The starting design was a minibinder of 94 residues, modelled with one strand and one helix against its target, the UPF0735 ACT domain-containing protein HMPREF1143_0931 from Peptostreptococcaceae. Every structure and binding outcome described here came from computation, with no experiment behind it.

The target sequence, possibly a single domain of the protein, was: MSIMETKKLLLVDSEVLPEVFSKVVMAKQLLISGKAKGVSDAVKKANISRSSYYKYKDYVFNASGSVNGNKATIEFSLEHISGILSEILDILAKEKANILTINQTIPINNVATITITLDMSQMDITIYKLVNKIKDKSRVLEVKLLAME

The starting binder sequence was: GFAFTFTPNSVEFHFEKGSLSPLEIKFIAALVHVYWLAQERDLSERALQRRLRRAFRRFLRKHRRYLRRNPRALRRVRRVFRQAFRDLVAGYRQ

The binder's second strand and the loop before it paired with a target strand, making backbone hydrogen bonds from N9, V11, F13 and F15 to target I106, Q104, I102 and L100, respectively. In the following loop, K17 formed a salt bridge with target D119. The binder's first helix lay alongside, running from P22 on target A93 to W36 on target Q104 through P107.

The first trial combined F13L in the strand with I25Y in the helix, replacing residues that rested on target I102 and I99, respectively. Were the binder to take on both, the predicted result would be a loss of binding. L13 kept the contacts with target I102, while Y25 stayed against target I99 and added a hydrogen bond to its backbone. The contacts did not explain the loss, and the start remained the working design.

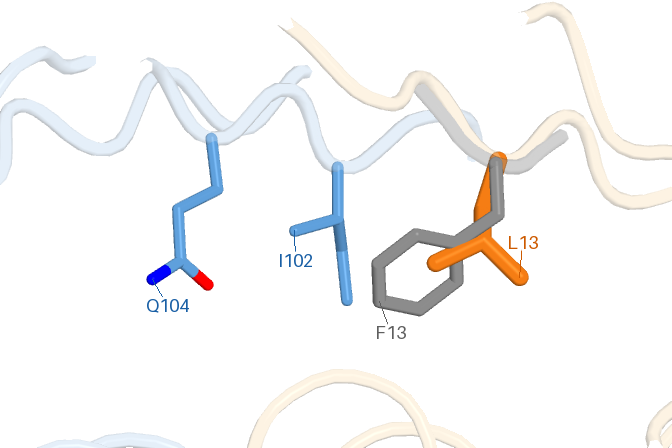
F13L beside target I102 and Q104, with the old side chain gray, the new one orange and target residues blue. Throughout, dashed lines are the polar contacts of just the one model drawn; the description keeps to bonds found in a majority of the models.

Next came S10N and A29I. Strand residue S10 had only brushed target N103 through I106, and helix residue A29 had grazed target L85 and L89. Scored against the target, this variant showed a large loss in predicted affinity and was dropped. It could not be placed reliably. Isoleucine may have been too bulky between the helices, although S10N could equally have been responsible.

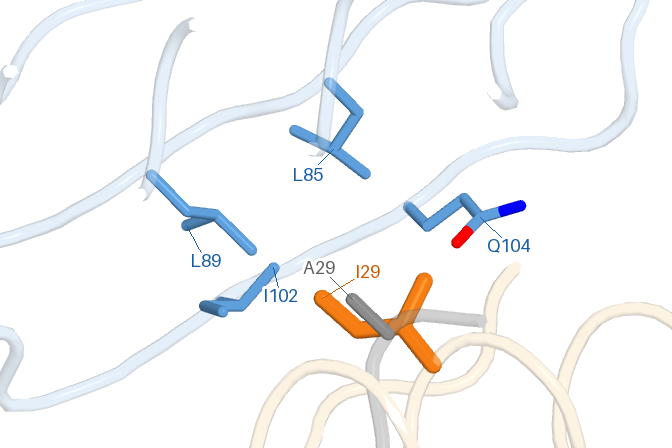
A29I with target L85, L89, I102 and Q104.

The third trial joined N9H to H33Y. N9 had bonded to target I106 through the backbone, while helix residue H33 had hydrogen-bonded to target H80 and lain against H80, I81 and S82. The model said the pair left the interface about as strong, and it was not adopted. H9 retained the backbone bond, which needs no particular side chain. Y33 still met target H80 and S82 without the hydrogen bond, suggesting that this bond contributed little.

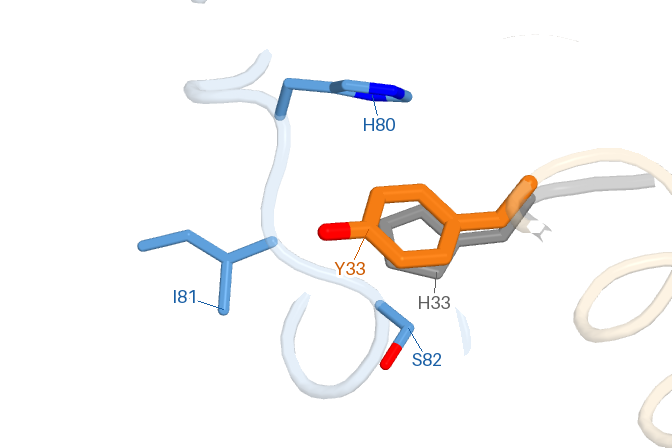
H33Y near target H80, I81 and S82.

E12Q and W36Y altered a strand residue lying on target N103 and the helix tryptophan covering target Q104 through P107. With these changes, binding would be expected to fall, so neither was kept. No dependable arrangement of the complex emerged. Tyrosine's polar tip perhaps suited the tryptophan's site poorly, but its effect could not be separated from that of E12Q.

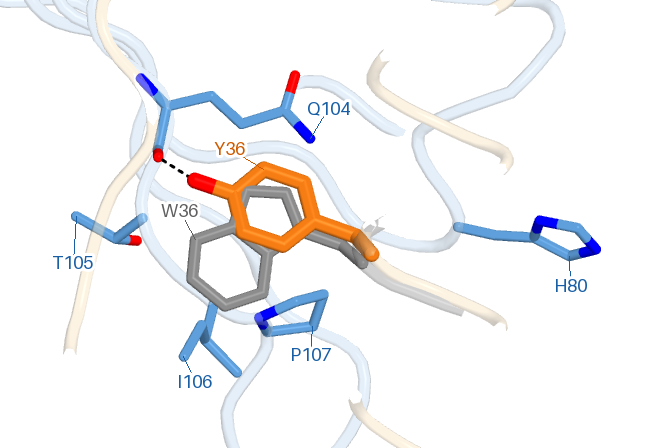
W36Y with target H80 and Q104 through P107.

E40L was tried alone, at a helix position where glutamate had scarcely reached target H80. Evaluated against the target, the variant gained predicted affinity and became the working design. L40 settled against target I106 and P107. These nonpolar side chains probably made better neighbours for leucine than for a carboxylate, so the gain could have come from new packing, removal of the negative charge, or both.

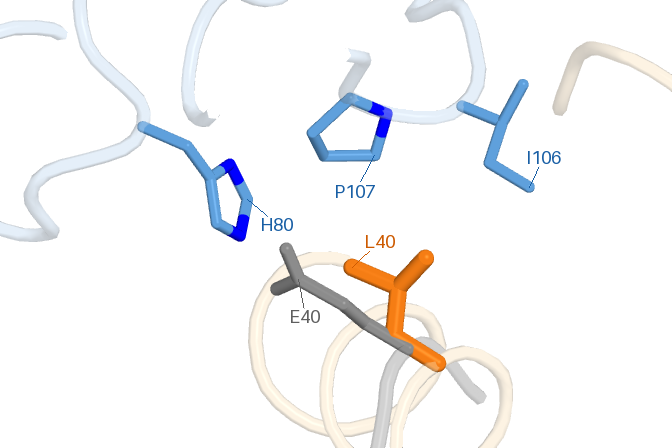
E40L beside target H80, I106 and P107.

The sixth trial made two strand changes, S10T and F15Y. S10 now rested on target T105, while F15 contacted target I99, L100 and I102 and bonded to the L100 backbone. According to the model, the pair greatly weakened the interface, and it was discarded. The binder's position was too uncertain to assign contacts. Burying a tyrosine hydroxyl among nonpolar residues may have been costly, as may branching at position 10.

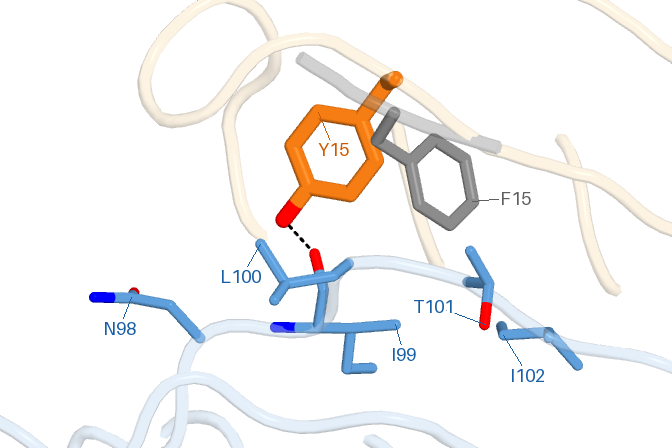
F15Y with target N98 through I102.

H33N and L40I followed in the helix, where H33 had engaged target H80 and S82, and L40 target I106 and P107. Were both introduced, predicted binding would be about the same, so the working design stood. N33 only skimmed target H80 and Q104, and I40 retained target P107 alone. The surrendered contacts were apparently dispensable.

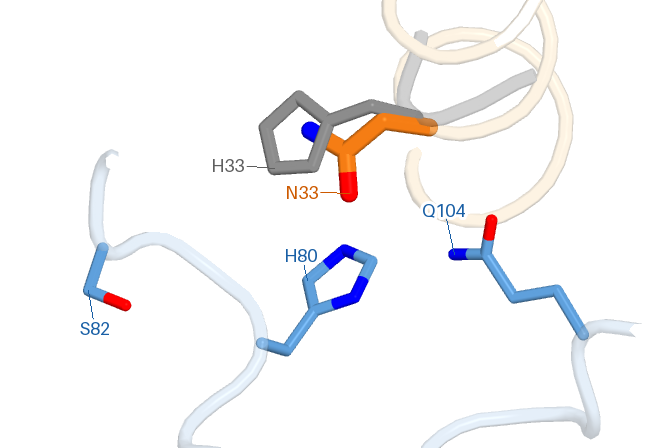
H33N near target H80, S82 and Q104.

S10L and H33K replaced the serine on target T105 and the histidine hydrogen-bonded to target H80. This variant registered a large loss in computed affinity and was set aside, with no trustworthy placement to inspect. Because position 33 had tolerated tyrosine and asparagine, suspicion fell on the larger residue at position 10, though lysine's positive charge remained a possible cause.

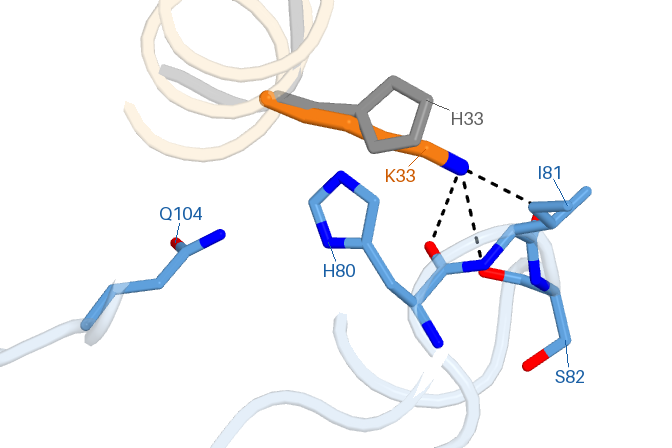
H33K with target H80, I81, S82 and Q104.

The ninth trial, K17R, exchanged the loop lysine that lay against target D119 and formed a salt bridge with it. The model indicated an interface of much the same strength, and lysine stayed. Arginine preserved the salt bridge with less packing, so either positive side chain seemed able to serve.

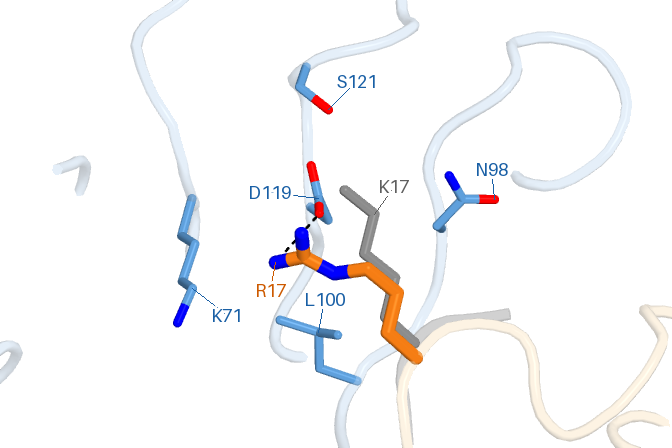
K17R among target K71, N98, L100, D119 and S121.

H14R and L40R put arginine in place of a strand residue touching target T101 and the leucine on target I106 and P107. Taking on both would leave expected binding essentially unchanged, and neither was carried forward. R14 still met target T101, R40 only grazed target H80, P107 and N110, and binder S10 lost its packing on target T105. Unless R14 compensated, this suggested that removing glutamate had been an important part of E40L.

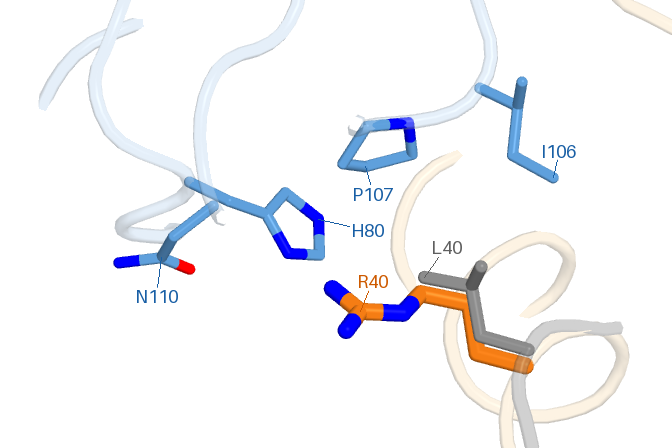
L40R with target H80, I106, P107 and N110.

E12Y was then paired with L40I, at positions that had contacted target N103 and target I106 and P107, respectively. Assessed against the target, the variant lost predicted affinity and was rejected. Y12 spanned target T101 and N103, and I40 held only target P107. Elsewhere, H33 lost its hydrogen bond to target H80, and W36 its contact with target Q104. Since L40I had been tolerated earlier, the bulky tyrosine was the likelier cause.

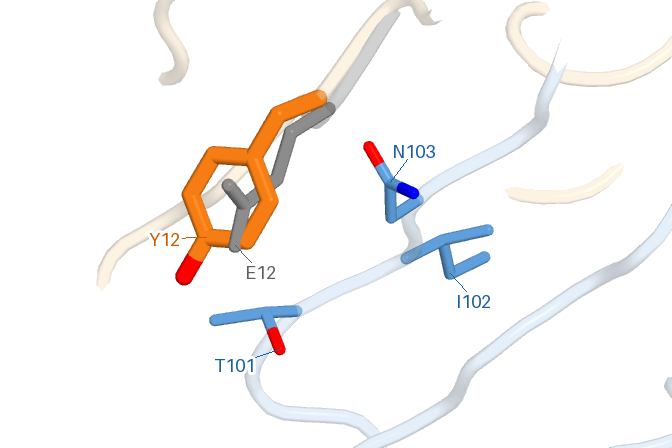
E12Y beside target T101, I102 and N103.

In the twelfth trial, S10K and K17S replaced the residues meeting target T105 and D119. The model said they weakened the interface, and both were left behind. K10 shifted to target N103, and S17 could not make the salt bridge. E12 gained a hydrogen bond to target N103, but F15 left target I102 and H33 lost its bond to target H80. A long side chain at position 10 may have disturbed the strand's seating, with an uncertain contribution from the missing salt bridge.

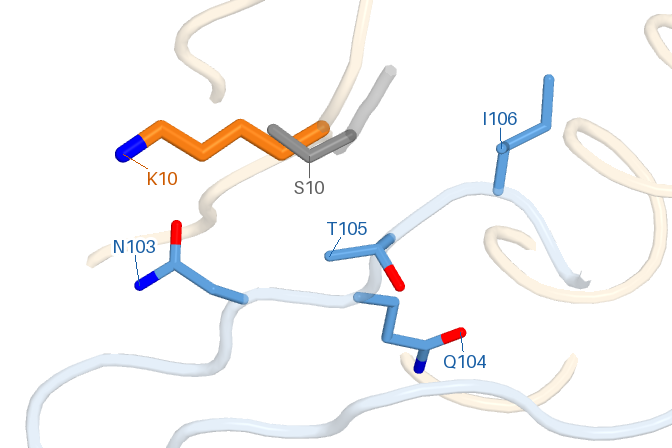
S10K with target N103 through I106.

E12D and F15H shortened the acid on target N103 and exchanged the ring lying on target I99, L100 and I102. Were the binder to carry them, no real change in binding would be predicted, so the working design was retained. D12 made only glancing contacts, and W36 lost target Q104. H15 kept its packing and backbone bond with target L100 and hydrogen-bonded to the backbone of target I99, perhaps offsetting its reduced nonpolar contact.

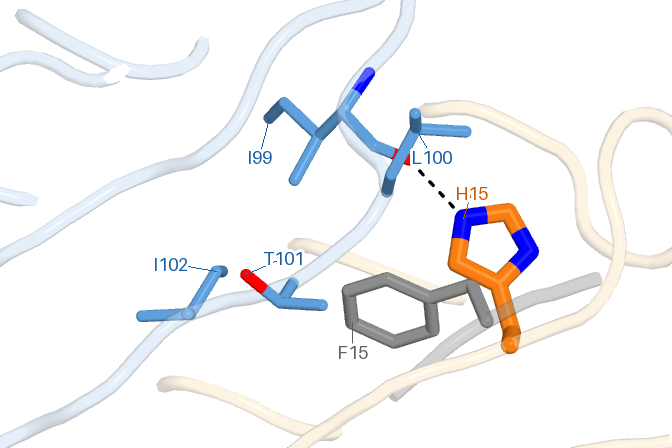
F15H near target I99 through I102.

H33Y was next tried by itself, replacing the histidine that bonded to target H80 and touched target S82. The variant's computed affinity was about level with that of the working design, which stayed in place. Y33 leaned on target I81 and S82 with no hydrogen bond, more direct evidence that the histidine's bond was replaceable.

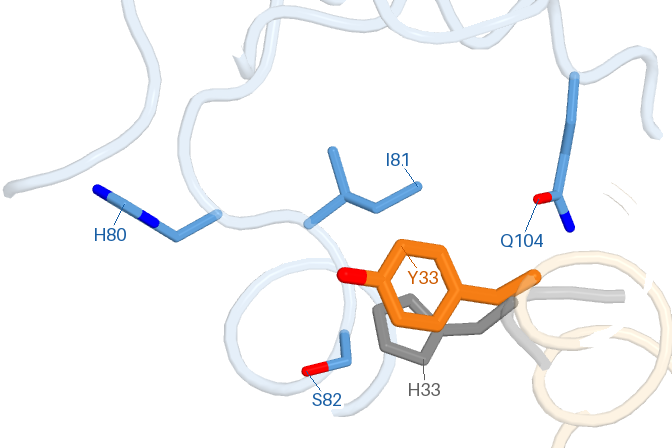
H33Y with target H80, I81, S82 and Q104.

E12L and L40H changed the glutamate on target N103 and the leucine on target I106 and P107. In the model they weakened the interface, and they were not kept. L12 covered target T101 and N103, while H40 hardly reached target P107. F15 also lost target I102, and H33 lost target H80. Leucine may have been a poor partner for two polar residues, although the thinner contact at position 40 could have contributed.

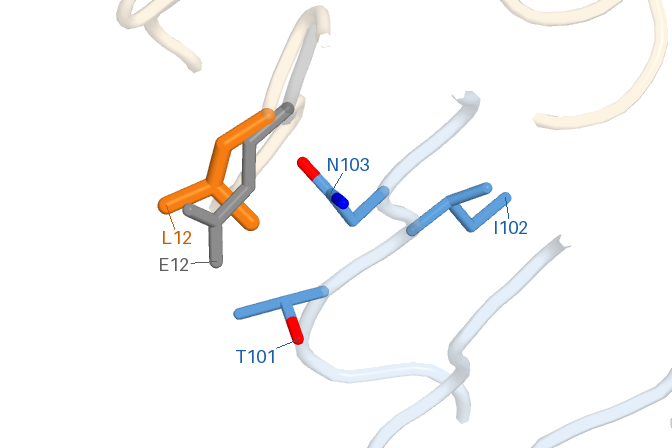
E12L beside target T101, I102 and N103.

The sixteenth trial combined E12T, at the position facing target N103, with W36L, where tryptophan had covered target Q104 through P107. Were the binder to take on both, the predicted result would be a large improvement in binding, and this variant became the working design. T12 both touched and hydrogen-bonded to target N103, and L36 lay on target Q104, T105 and I106. K26 gained contact with target S86, and the A29 backbone bonded to target Q104, while H33 lost its bond to target H80 and L40 left target P107. The smaller leucine plausibly let the helix reseat while threonine supplied a short polar partner, but neither change was tested alone.

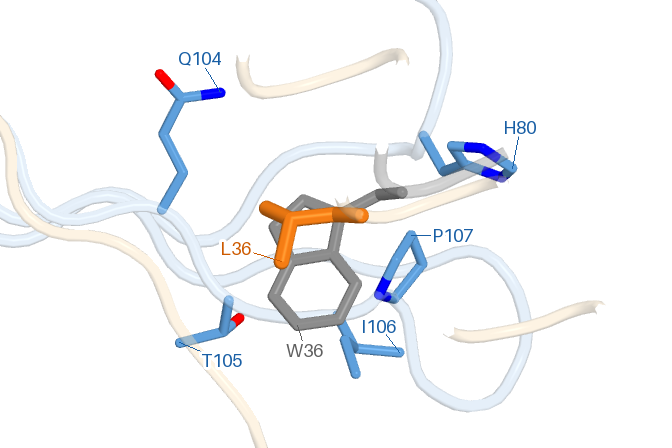
W36L with target H80 and Q104 through P107.

F13T and H14D altered neighbouring strand residues that had rested on target I102 and T101. Scored against the target, the variant gained predicted affinity, and both changes entered the working design. T13 kept only the backbone bond to target I102, D14 hydrogen-bonded to target T101, and T12 lost its packing on target N103. The new polar bond and threonine's preference for strands may together have outweighed the lost packing.

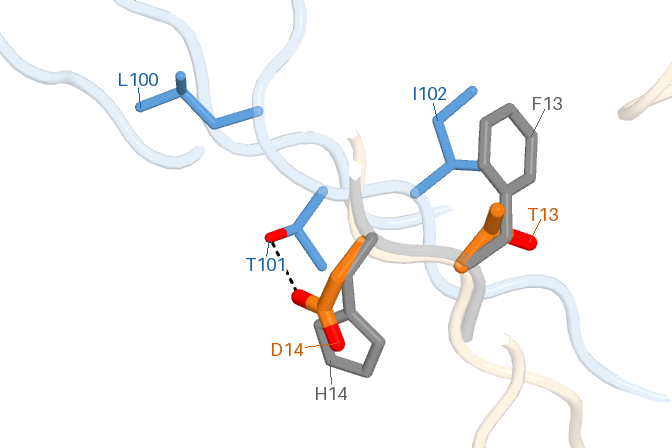
F13T and H14D beside target L100, T101 and I102.

K17P and H33E replaced the lysine paired with target D119 and the histidine now resting on target I81. The model said the interface was about as strong as before, and the pair was not adopted. P17 merely brushed target L100, as E33 did target L85 and Q104, which implied that neither original contact was essential.

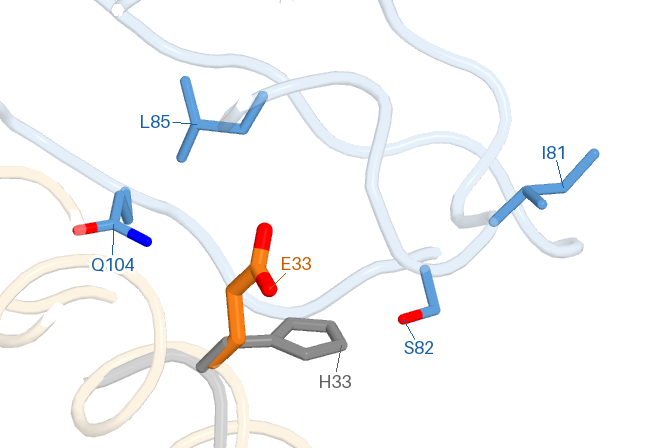
H33E with target I81, S82, L85 and Q104.

The best design overall came from the seventeenth trial and carried E12T, F13T, H14D, W36L and E40L. Its interface was modelled with confidence, and its predicted binding was far better than that of the start.

Its sequence was: GFAFTFTPNSVTTDFEKGSLSPLEIKFIAALVHVYLLAQLRDLSERALQRRLRRAFRRFLRKHRRYLRRNPRALRRVRRVFRQAFRDLVAGYRQ

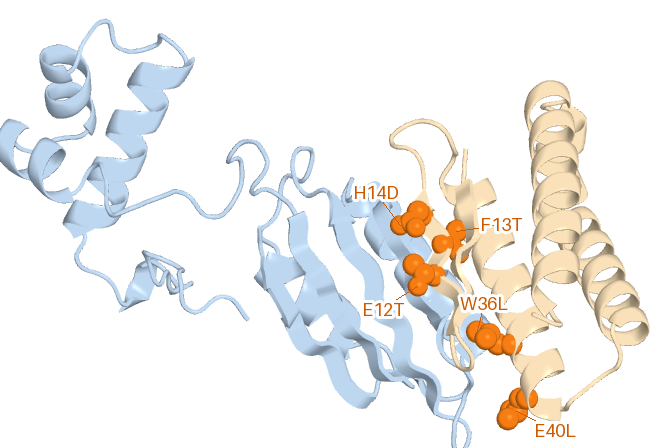
The whole final complex, with the target pale blue, the binder pale orange and side chains that differ from the start as orange spheres.

Taken together, the predictions favored a binder whose backbone paired with target L100 through I106 at positions 9, 11, 13 and 15. Short polar side chains suited the intervening positions, with S10 and T12 hydrogen-bonding to target N103, and D14 to target T101. Position 13 needed no aromatic ring, while position 15 was served by phenylalanine against target I99, L100 and I102, with histidine tolerated. Along the helix, the favored design had leucines at 36 and 40 against target I106 and a small residue at 29, whose backbone bonded to target Q104. It also kept P22 on target A93 and the salt bridge from K26 to target D90, although neither was varied. Binder positions 9, 17 and 33 appeared comparatively permissive.

The predictions argued against glutamate at 40 and, less certainly because the changes came in pairs, against enlarging S10 or A29, placing leucine or tyrosine at 12, or introducing tyrosine at 15, 25 or 36.